Nanobody design against a Pam3 gp18 domain protein

A tyrosine on a β-strand, with two phenylalanines close by in sequence, marks the site we are looking at. Our target is a cyanophage baseplate Pam3 plug gp18 domain-containing protein from Leptotrichiaceae, possibly just one domain of it, and our binder is a nanobody of 117 residues. All the structures and binding effects that follow come from computation, and none has been measured.

Target sequence: MRINLDKSLIPLKFTLRVLDENFQLHFKEHKMLINDDELNPIFKSRLYLDIYNEDNKLILKNEKLVYGVPVGLYLSRDKNNNTSTDFPNAYIFPFSNDGIEKEVNFDNLNNTVFIEFIERE

Starting nanobody sequence: QVQLVESGGGLVQSGDSLRLSCTASGRTFSIILMGWYRQAPGKRRELVADILVKDITSYADSVKGRFTISRDNTKDTVYLQMNSLKPEDTAVYYCNARLAGSSVAYWGKGTQVTVSS

Predicted structure:
């Protein structure tokens, strides 16, 4: 399933329902200079995510969106990626329809790269 | 559409191992998650293990350290290696697949695993 968001509104807040609980997802963009040519600077767009639970507690801060990598994997207390009770019981990650790895940036968001989420029981 | 075919179930003794296989066919290029669920009589179906694209794996607490999920991307096949089997692992095991951009889950017919004491 895909998170349908209007990227022109970034930084934006999105309410995601996972099973029977609501979460607030804050999408943010950060541009990074990637060359050392001040006359012809090249910027790289990166996307970041904050997640708040129903009680407005920040449970994930400033997580970079990386192609095919679920957010918050390291928040589990065990090695099998089981989430704590505070974290959404879902995989949330950027992916493309063709399955070909792509850099995740503002330009390709909702064009060729989409934010997938998969509820886990 | 995607079709899933499981194999490798059977009757074994406590402490034995089994390896389940699930092969996907059809529009497999959009599969982003494959996994195994199980259902014992009188119980809810529960997640056993799953594997995402880029081989990110997750396990139920009850099977952690005993079961291993893996994937052969060249054959659209996922495996569940089940070691140190217990009678509590007795269930029908179902293969599951999720596709990019879809809310529809695909299920196999299931394969019976029975562990005698």
């Amino acid at each position: 399933m895909r998170i349908n968001l209007d990227k022109s509104l970034i930084p934006l807040k999105f309410t995601l329902r996972v099973l029977d609980e609501n979460f607030q997802l804050h999408f943010k963009e950060h541009k990074m200079l990637i060359n050392d040519d001040e006359l012809n600077p090249i910027f790289k767009s990166r996307l970041y995510l904050d997640i708040y639970n129903e009680d407005n507690k920040l449970i994930l801060k400033n997580e970079k969106l990386v192609y095919g990598v679920p957010v918050g994997l390291y928040l589990s207390r065990d090695k099998n990626n089981n989430t704590s009770t505070d974290f959404p019981n879902a995989y949330i990650f950027p992916f493309s329809n063709d399955g070909i790895e792509k850099e995740v940036n503002f330009d390709n968001l909702n064009n060729t790269v989409f934010i997938e989420f998969i509820e886990r029981e | 559409q995607v079709q899933l075919v499981e194999s490798g179930g059977g009757l074994v003794q406590s402490g034995d191992s089994l390896r389940l296989s699930c092969t996907a066919s059809g529009r497999t290029f959009s599969i982003i998650l494959m996994g195994w669920y199980r259902q014992a009589p009188g119980k809810r179906r529960e997640l056993v293990a799953d594997i995402l694209v880029k081989d990110i794996t997750s396990y139920a607490d009850s099977v952690k350290g005993r079961f291993t999920i893996s994937r052969d991307n060249t054959k659209d096949t996922v495996y569940l290696q089940m070691n140190s089997l217990k009678p509590e692992d007795t269930a029908v095991y179902y293969c599951n697949a999720r596709l990019a951009g879809s809310s529809v889950a695909y299920w196999g017919k299931g394969t019976q695993v029975t562990v005698s004491s």

Numbering runs sequentially along each chain and follows no antibody scheme. The target's tyrosine is Tyr91, and its neighbours are Phe93 and Phe95. The starting nanobody reaches this area with all three of its binding loops, CDR1, CDR2 and CDR3. Edits always refer to the nanobody, and each variant is built on, and compared with, the best design so far.

1. We begin with R98K in CDR3, which is predicted to be neutral. Lysine lies against the target's Ile118 just as arginine does. Both offer a long hydrocarbon stem with a positive tip, so the contact probably doesn't need arginine's particular head group. We keep the starting design.

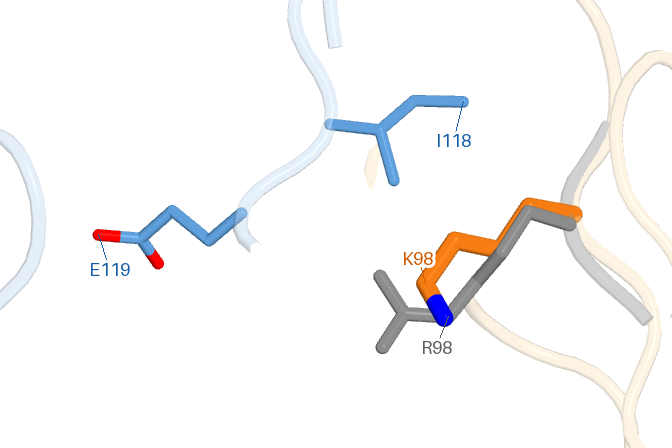
R98K beside target Ile118 and Glu119, with the old side chain in gray, the new one in orange and the target's residues in blue. Each close-up shows one of several predicted models, with close polar atoms joined by dashes; a bond that most other predictions lack is treated as absent in the text.

2. Next comes L52E in CDR2, and predicted binding is sharply reduced. The leucine nestles among the target's Pro70, Tyr91 and Phe93. With glutamate, no reliable binding arrangement emerges, so we have no new contacts to read. The likely problem is the cost of taking a charge out of water and placing it among these rings.

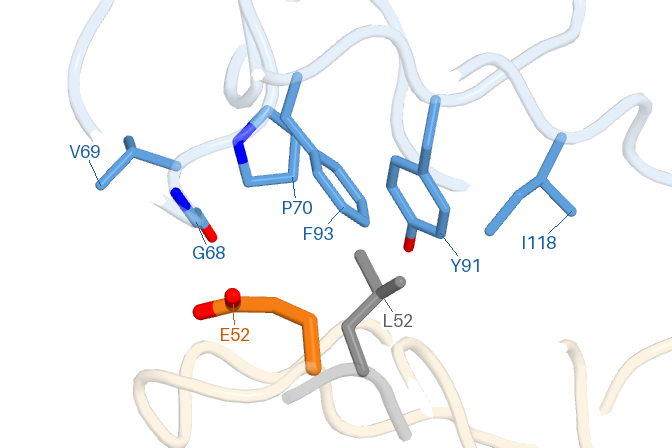
L52E with target Pro70, Tyr91 and Phe93.

3. D50Q, also in CDR2, is predicted to be deleterious. The aspartate hydrogen-bonds to the target's Tyr91 and forms a salt bridge with its Arg120. Glutamine, longer and uncharged, only grazes Tyr91. CDR1 picks up contacts with target Asn97 and Asp98, but binder Leu52 loses touch with target Pro70, and the new contacts apparently don't make up the loss.

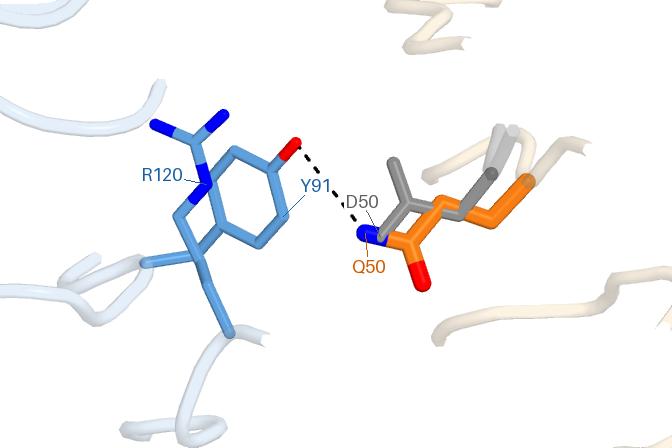
D50Q with target Tyr91 and Arg120.

4. I56T/T57R/S102D, spanning CDR2 and CDR3, is expected to hurt. Ile56 covers the target's Pro70 and Leu73, while the more polar threonine reaches only Leu73. Arg57 finds no lasting partner, and Asp102 keeps serine's backbone hydrogen bond to target Met1. Binder Lys54 also loses its hydrogen bond to the backbone of target Tyr67. Thinner nonpolar cover at position 56 is a plausible cause, though we can't separate the edits.

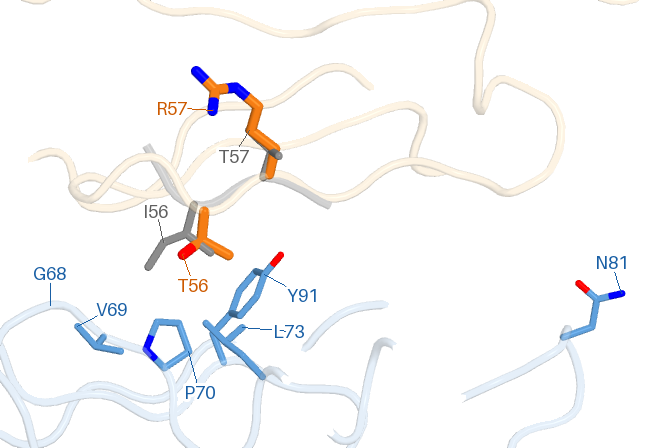
I56T/T57R with target residues including Pro70, Leu73 and Tyr91.

5. With I32K/S103V, in CDR1 and CDR3, predicted binding is essentially unchanged. Like isoleucine, Lys32 lies across the target's Phe93, Phe95, Glu116 and Ile118, and it adds a salt bridge to Glu116 and a hydrogen bond to the Met1 backbone. Val103 also settles against Met1. Why no gain? Perhaps the new bonds only repay the cost of stripping water from the lysine. The starting design stays.

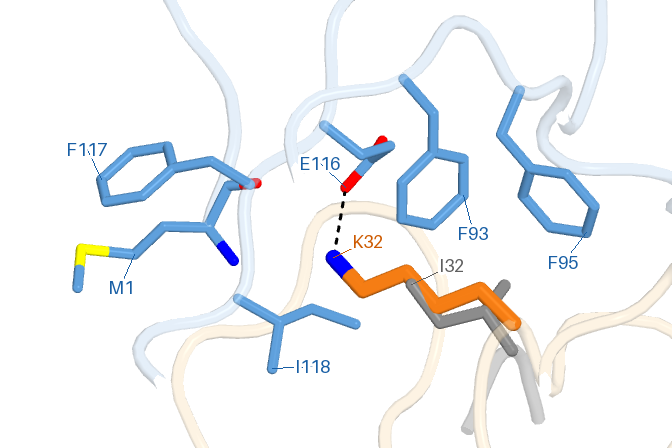
I32K with target Met1, Phe93, Phe95, Glu116 and Ile118.

6. For I32V/D50M/S102V, one edit in each loop, predicted affinity is lower. The smaller Val32 no longer reaches the target's Glu116. Met50 touches Tyr91 but has neither aspartate's hydrogen bond to it nor the salt bridge to Arg120, and Val102 gives up the backbone bond to Met1. Any of these losses could contribute.

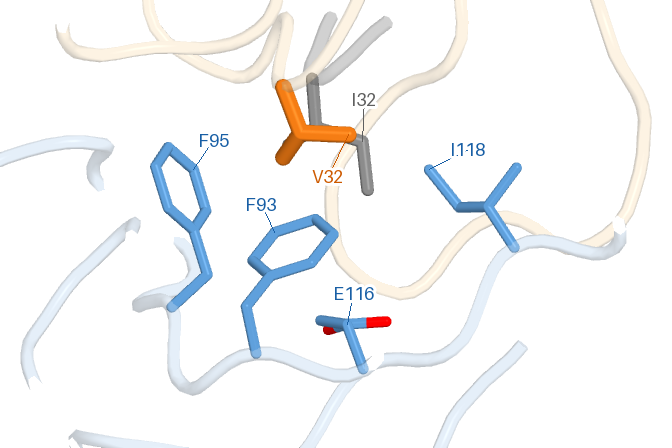
I32V with target Phe93, Phe95, Glu116 and Ile118.

7. D50Q/I56T/S102L is predicted to destabilize the complex. Again Gln50 only brushes the target's Tyr91, and Thr56 misses Pro70. Leu102 hardly meets target Met1, and binder Ser58 loses its hydrogen bond to target Arg120. D50Q is unfavorable by itself, so we can infer little about its companions.

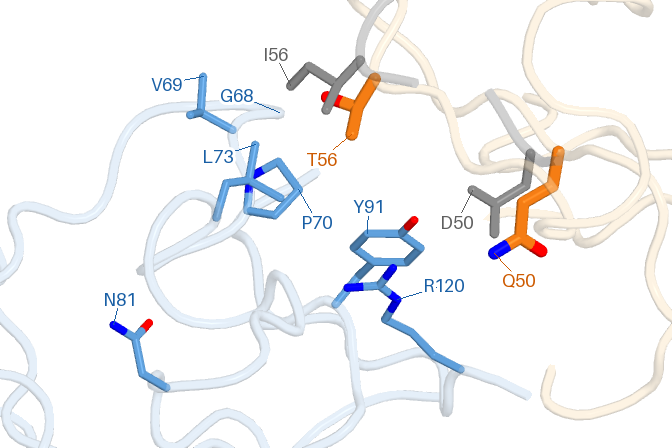
D50Q/I56T with target Pro70, Leu73, Tyr91 and Arg120.

8. F29S/I56Y/S58Y, in CDR1 and CDR2, is predicted to be beneficial. Position 29 goes from a marginal contact to no persistent one. Tyr56 adds the target's Val69 to Pro70 and Leu73. Where Ser58 hydrogen-bonds to target Arg120, Tyr58 rests against it, hydrogen-bonds to Thr83 and bonds to Tyr91 through the backbone. Binder Tyr59 and framework Asp61 now engage target Arg77, and framework Leu47 meets Arg120, although Asp50 loses its salt bridge. The broader footprint plausibly explains the gain, and this becomes the best design so far.

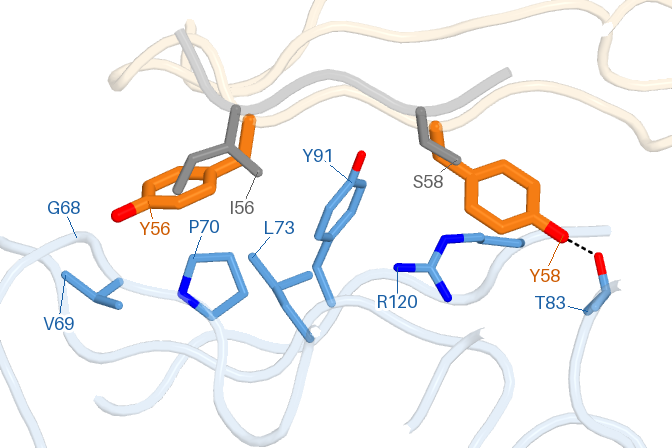
I56Y/S58Y with target Val69, Pro70, Leu73, Thr83, Tyr91 and Arg120.

9. Y58R/S103N is expected to hurt binding. Arg58 touches and hydrogen-bonds to the target's Tyr91, but it loses Thr83 and brings a positive charge close to Arg120. Asn103 gains a contact with target Met1. Repulsion between the arginines is a reasonable suspect, though it isn't tested alone.

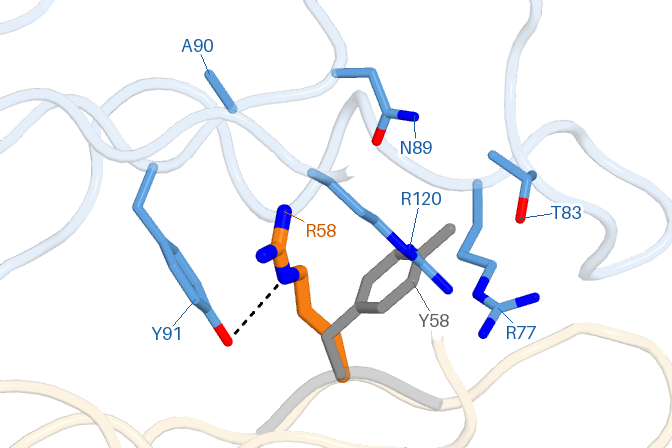
Y58R with target Arg77, Thr83, Tyr91 and Arg120.

10. With I32L/L52H/V53L, predicted affinity is far lower. The original side chains together cover the target's Tyr91, Phe93, Phe95 and their surroundings, and the variant yields no dependable model of the complex. A polar histidine at position 52 would echo the trouble with glutamate, but the reshaped side chains at 32 and 53 may share the blame.

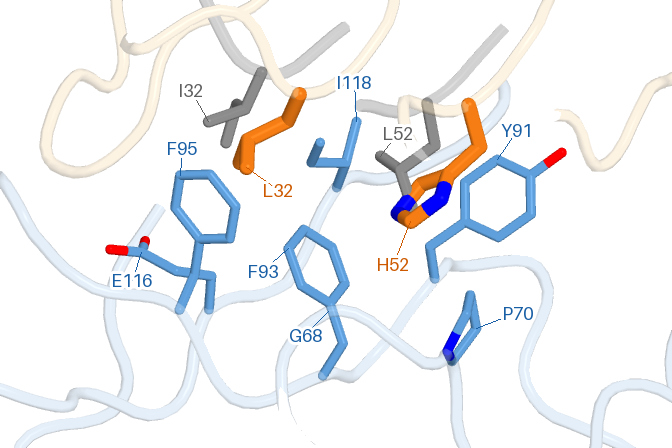
I32L/L52H with target Pro70, Tyr91, Phe93, Phe95 and Ile118.

11. Y56W/Y58L comes out as neutral in the predictions. Tryptophan covers the target's Val69, Pro70 and Leu73, as tyrosine does. Leu58 lies against Tyr91 and Arg120 without hydrogen bonds. The nanobody shifts, giving up its links to target Arg77 while binder Val53 gains target Gly68 and Phe93. This looks like an even trade, and we keep both tyrosines.

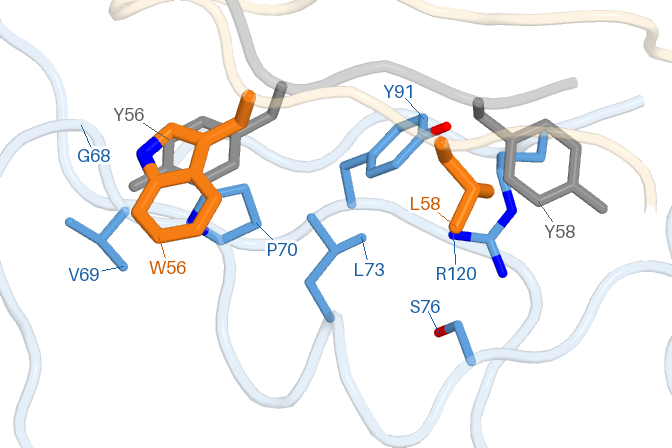
Y56W/Y58L with target Val69, Pro70, Leu73, Tyr91 and Arg120.

12. Y56E/S102M is predicted to be strongly deleterious. Glu56 holds on to the target's Leu73 but loses Val69 and Pro70, and binder Tyr58 loses its bond to target Thr83. Met102 restores the backbone bond to target Met1, evidently without rescuing the variant. A carboxylate on this nonpolar ridge is the likelier problem.

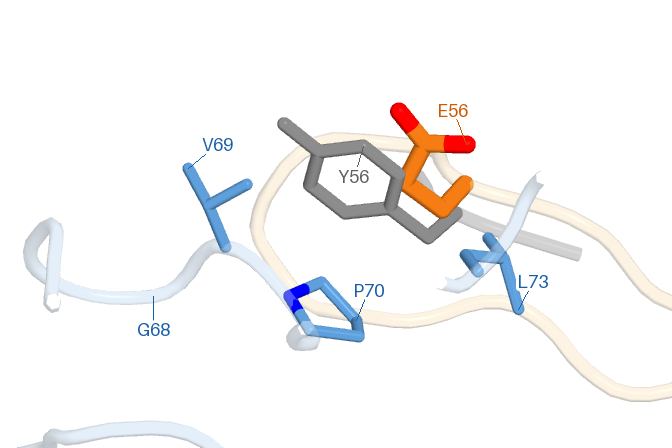
Y56E with target Gly68, Val69, Pro70 and Leu73.

13. For D50N/T57S/G101K, predicted binding is reduced. Asn50 preserves the hydrogen bond to the target's Tyr91, and position 57 stays marginal. In CDR3, Gly101's backbone bond to target Glu116 disappears, and lysine contacts Arg2 and Asn97 instead. That change, or the loss of negative charge at position 50, could be responsible.

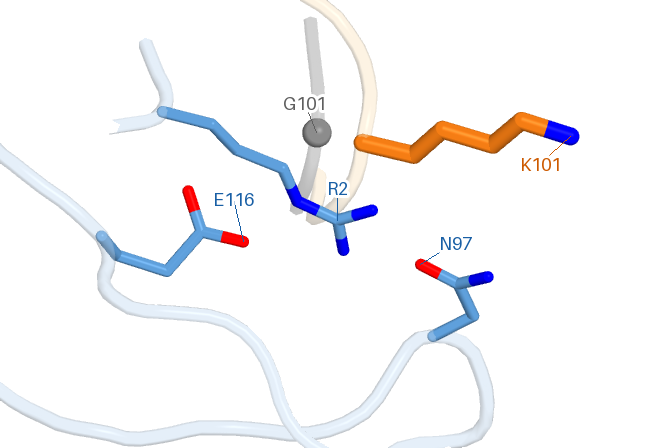
G101K with target Arg2, Asn97 and Glu116.

14. Y58S restores the original residue, and predicted affinity is lower. Serine hydrogen-bonds to the target's Arg120, and binder Asp50 regains its salt bridge there. But the bonds to target Thr83 and Tyr91 go, as do the links from binder Tyr59 and Asp61 to target Arg77. This single edit shows that Tyr58 contributes in its own right, probably by supporting the wider interface.

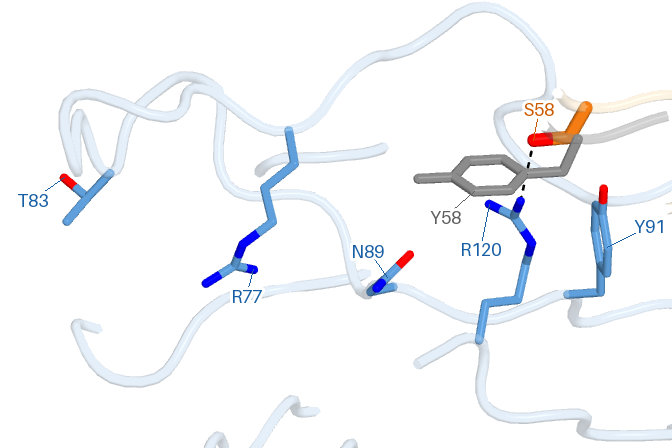
Y58S with target Arg77, Thr83, Tyr91 and Arg120.

15. L33Q/Y56N/S102P, again touching every loop, is predicted to destabilize the complex. Gln33 keeps the target's Ile118 but loses Tyr91, Asn56 retains only Pro70, and Pro102 makes no sustained contact. We can't assign the cost, but once more a smaller, polar residue at position 56 covers less of the target.

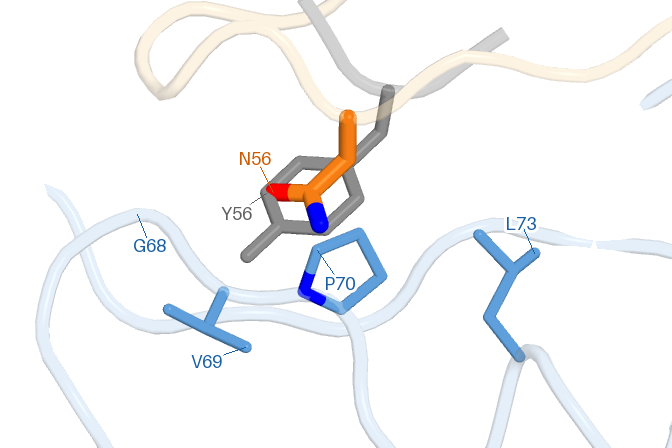
Y56N with target Gly68, Val69, Pro70 and Leu73.

16. V53Q in CDR2 leaves predicted binding about the same. Glutamine touches the target's Phe95 as valine does, while neighbouring Lys54 loses its hydrogen bond to target Tyr67. The position seems to tolerate a polar group, and that bond seems dispensable. Valine stays.

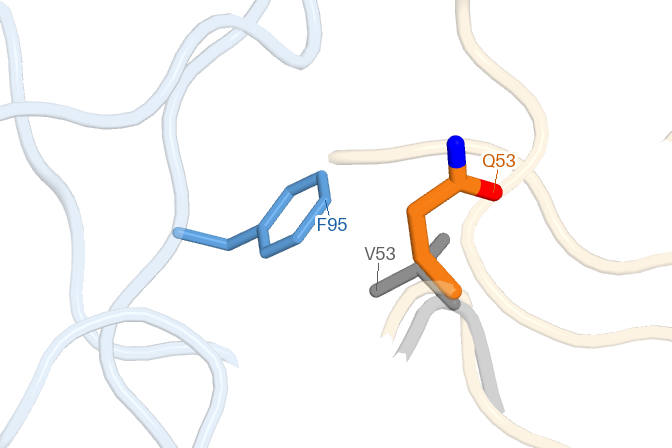
V53Q with target Phe95.

17. K54P, one step along CDR2, is expected to hurt badly. Lysine forms a salt bridge with the target's Glu101, touches Gly68 and bonds to the Tyr67 backbone. Proline maintains none of this. Further along, binder Tyr58, Tyr59 and Asp61 lose their bonds to target Thr83 and Arg77, although Thr57 gains one to Arg77. Both the missing charge and a constrained backbone may matter.

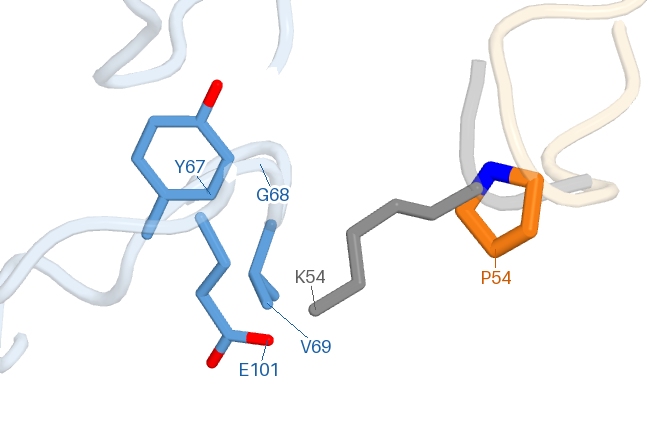
K54P with target Tyr67, Gly68, Val69 and Glu101.

18. With S30L/I32M in CDR1, predicted binding is improved. Ser30 only skims the target's Asn97, whereas leucine rests against Asp98. Met32 keeps target Phe95 and Glu116 and trades Ile118 for Phe93. A flexible, unbranched side chain may fit these rings better, but the credit belongs to the pair. Both edits join the best design so far.

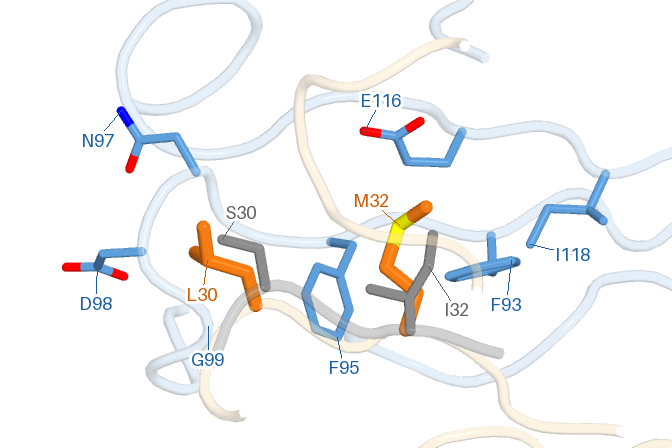
S30L/I32M with target Phe93, Phe95, Asn97, Asp98, Glu116 and Ile118.

19. V53P in CDR2 is predicted to stabilize the complex. Valine touches the target's Phe95, while proline also reaches Gly68 and Phe93. Binder Lys54 moves from target Tyr67 and Gly68 to Val69, keeping its salt bridge with Glu101. Proline's ring often sits well against aromatics, and it may also steady the loop. We carry this edit forward.

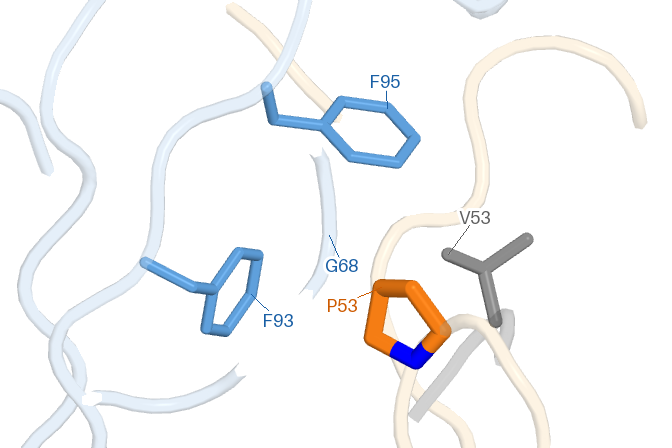
V53P with target Gly68, Phe93 and Phe95.

That last variant is the best overall. It carries F29S/S30L/I32M/V53P/I56Y/S58Y, its interface is modelled with confidence, and its predicted binding is much better than the starting nanobody's.

Final sequence: QVQLVESGGGLVQSGDSLRLSCTASGRTSLIMLMGWYRQAPGKRRELVADILPKDYTYYADSVKGRFTISRDNTKDTVYLQMNSLKPEDTAVYYCNARLAGSSVAYWGKGTQVTVSS

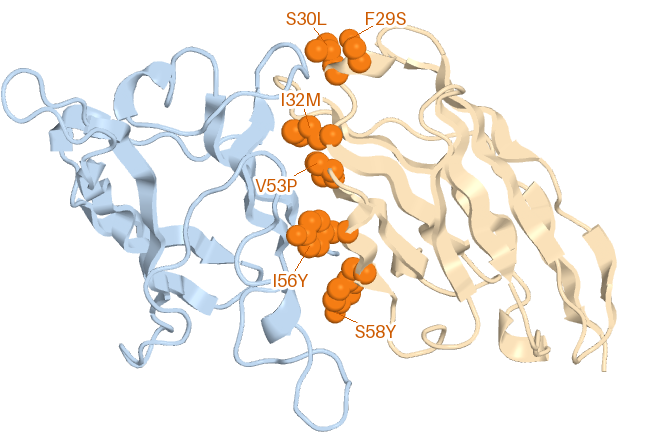
The final complex, with the target in pale blue, the nanobody in pale orange and the side chains that differ from the start as orange spheres.

So what does this target want? The predictions favor close nonpolar cover of its Tyr91, Phe93 and Phe95, supplied mainly by leucine at binder position 52 and proline at 53, with Leu33 and Ala100 alongside. In CDR1 they favor Met32 together with Leu30. For the target's Val69, Pro70 and Leu73, they favor a large aromatic at position 56, either tyrosine or, when paired with Leu58, tryptophan.

Around that core, the predictions favor well-placed polar groups: Asp50 bonded to target Tyr91, Lys54 paired with target Glu101, and Tyr58 reaching target Thr83, with Tyr59 and Asp61 engaging target Arg77. At position 98, arginine and lysine serve about equally.

The clearest things to avoid are glutamate at 52, proline at 54, glutamine at 50 and serine at 58. Evidence from combined edits also argues against histidine at 52, small polar or acidic residues at 56, and a positive charge at 58 beside the target's Arg120. An added salt bridge alone is no promise of better predicted binding, and the gains here come with side chains that follow more of the target's surface.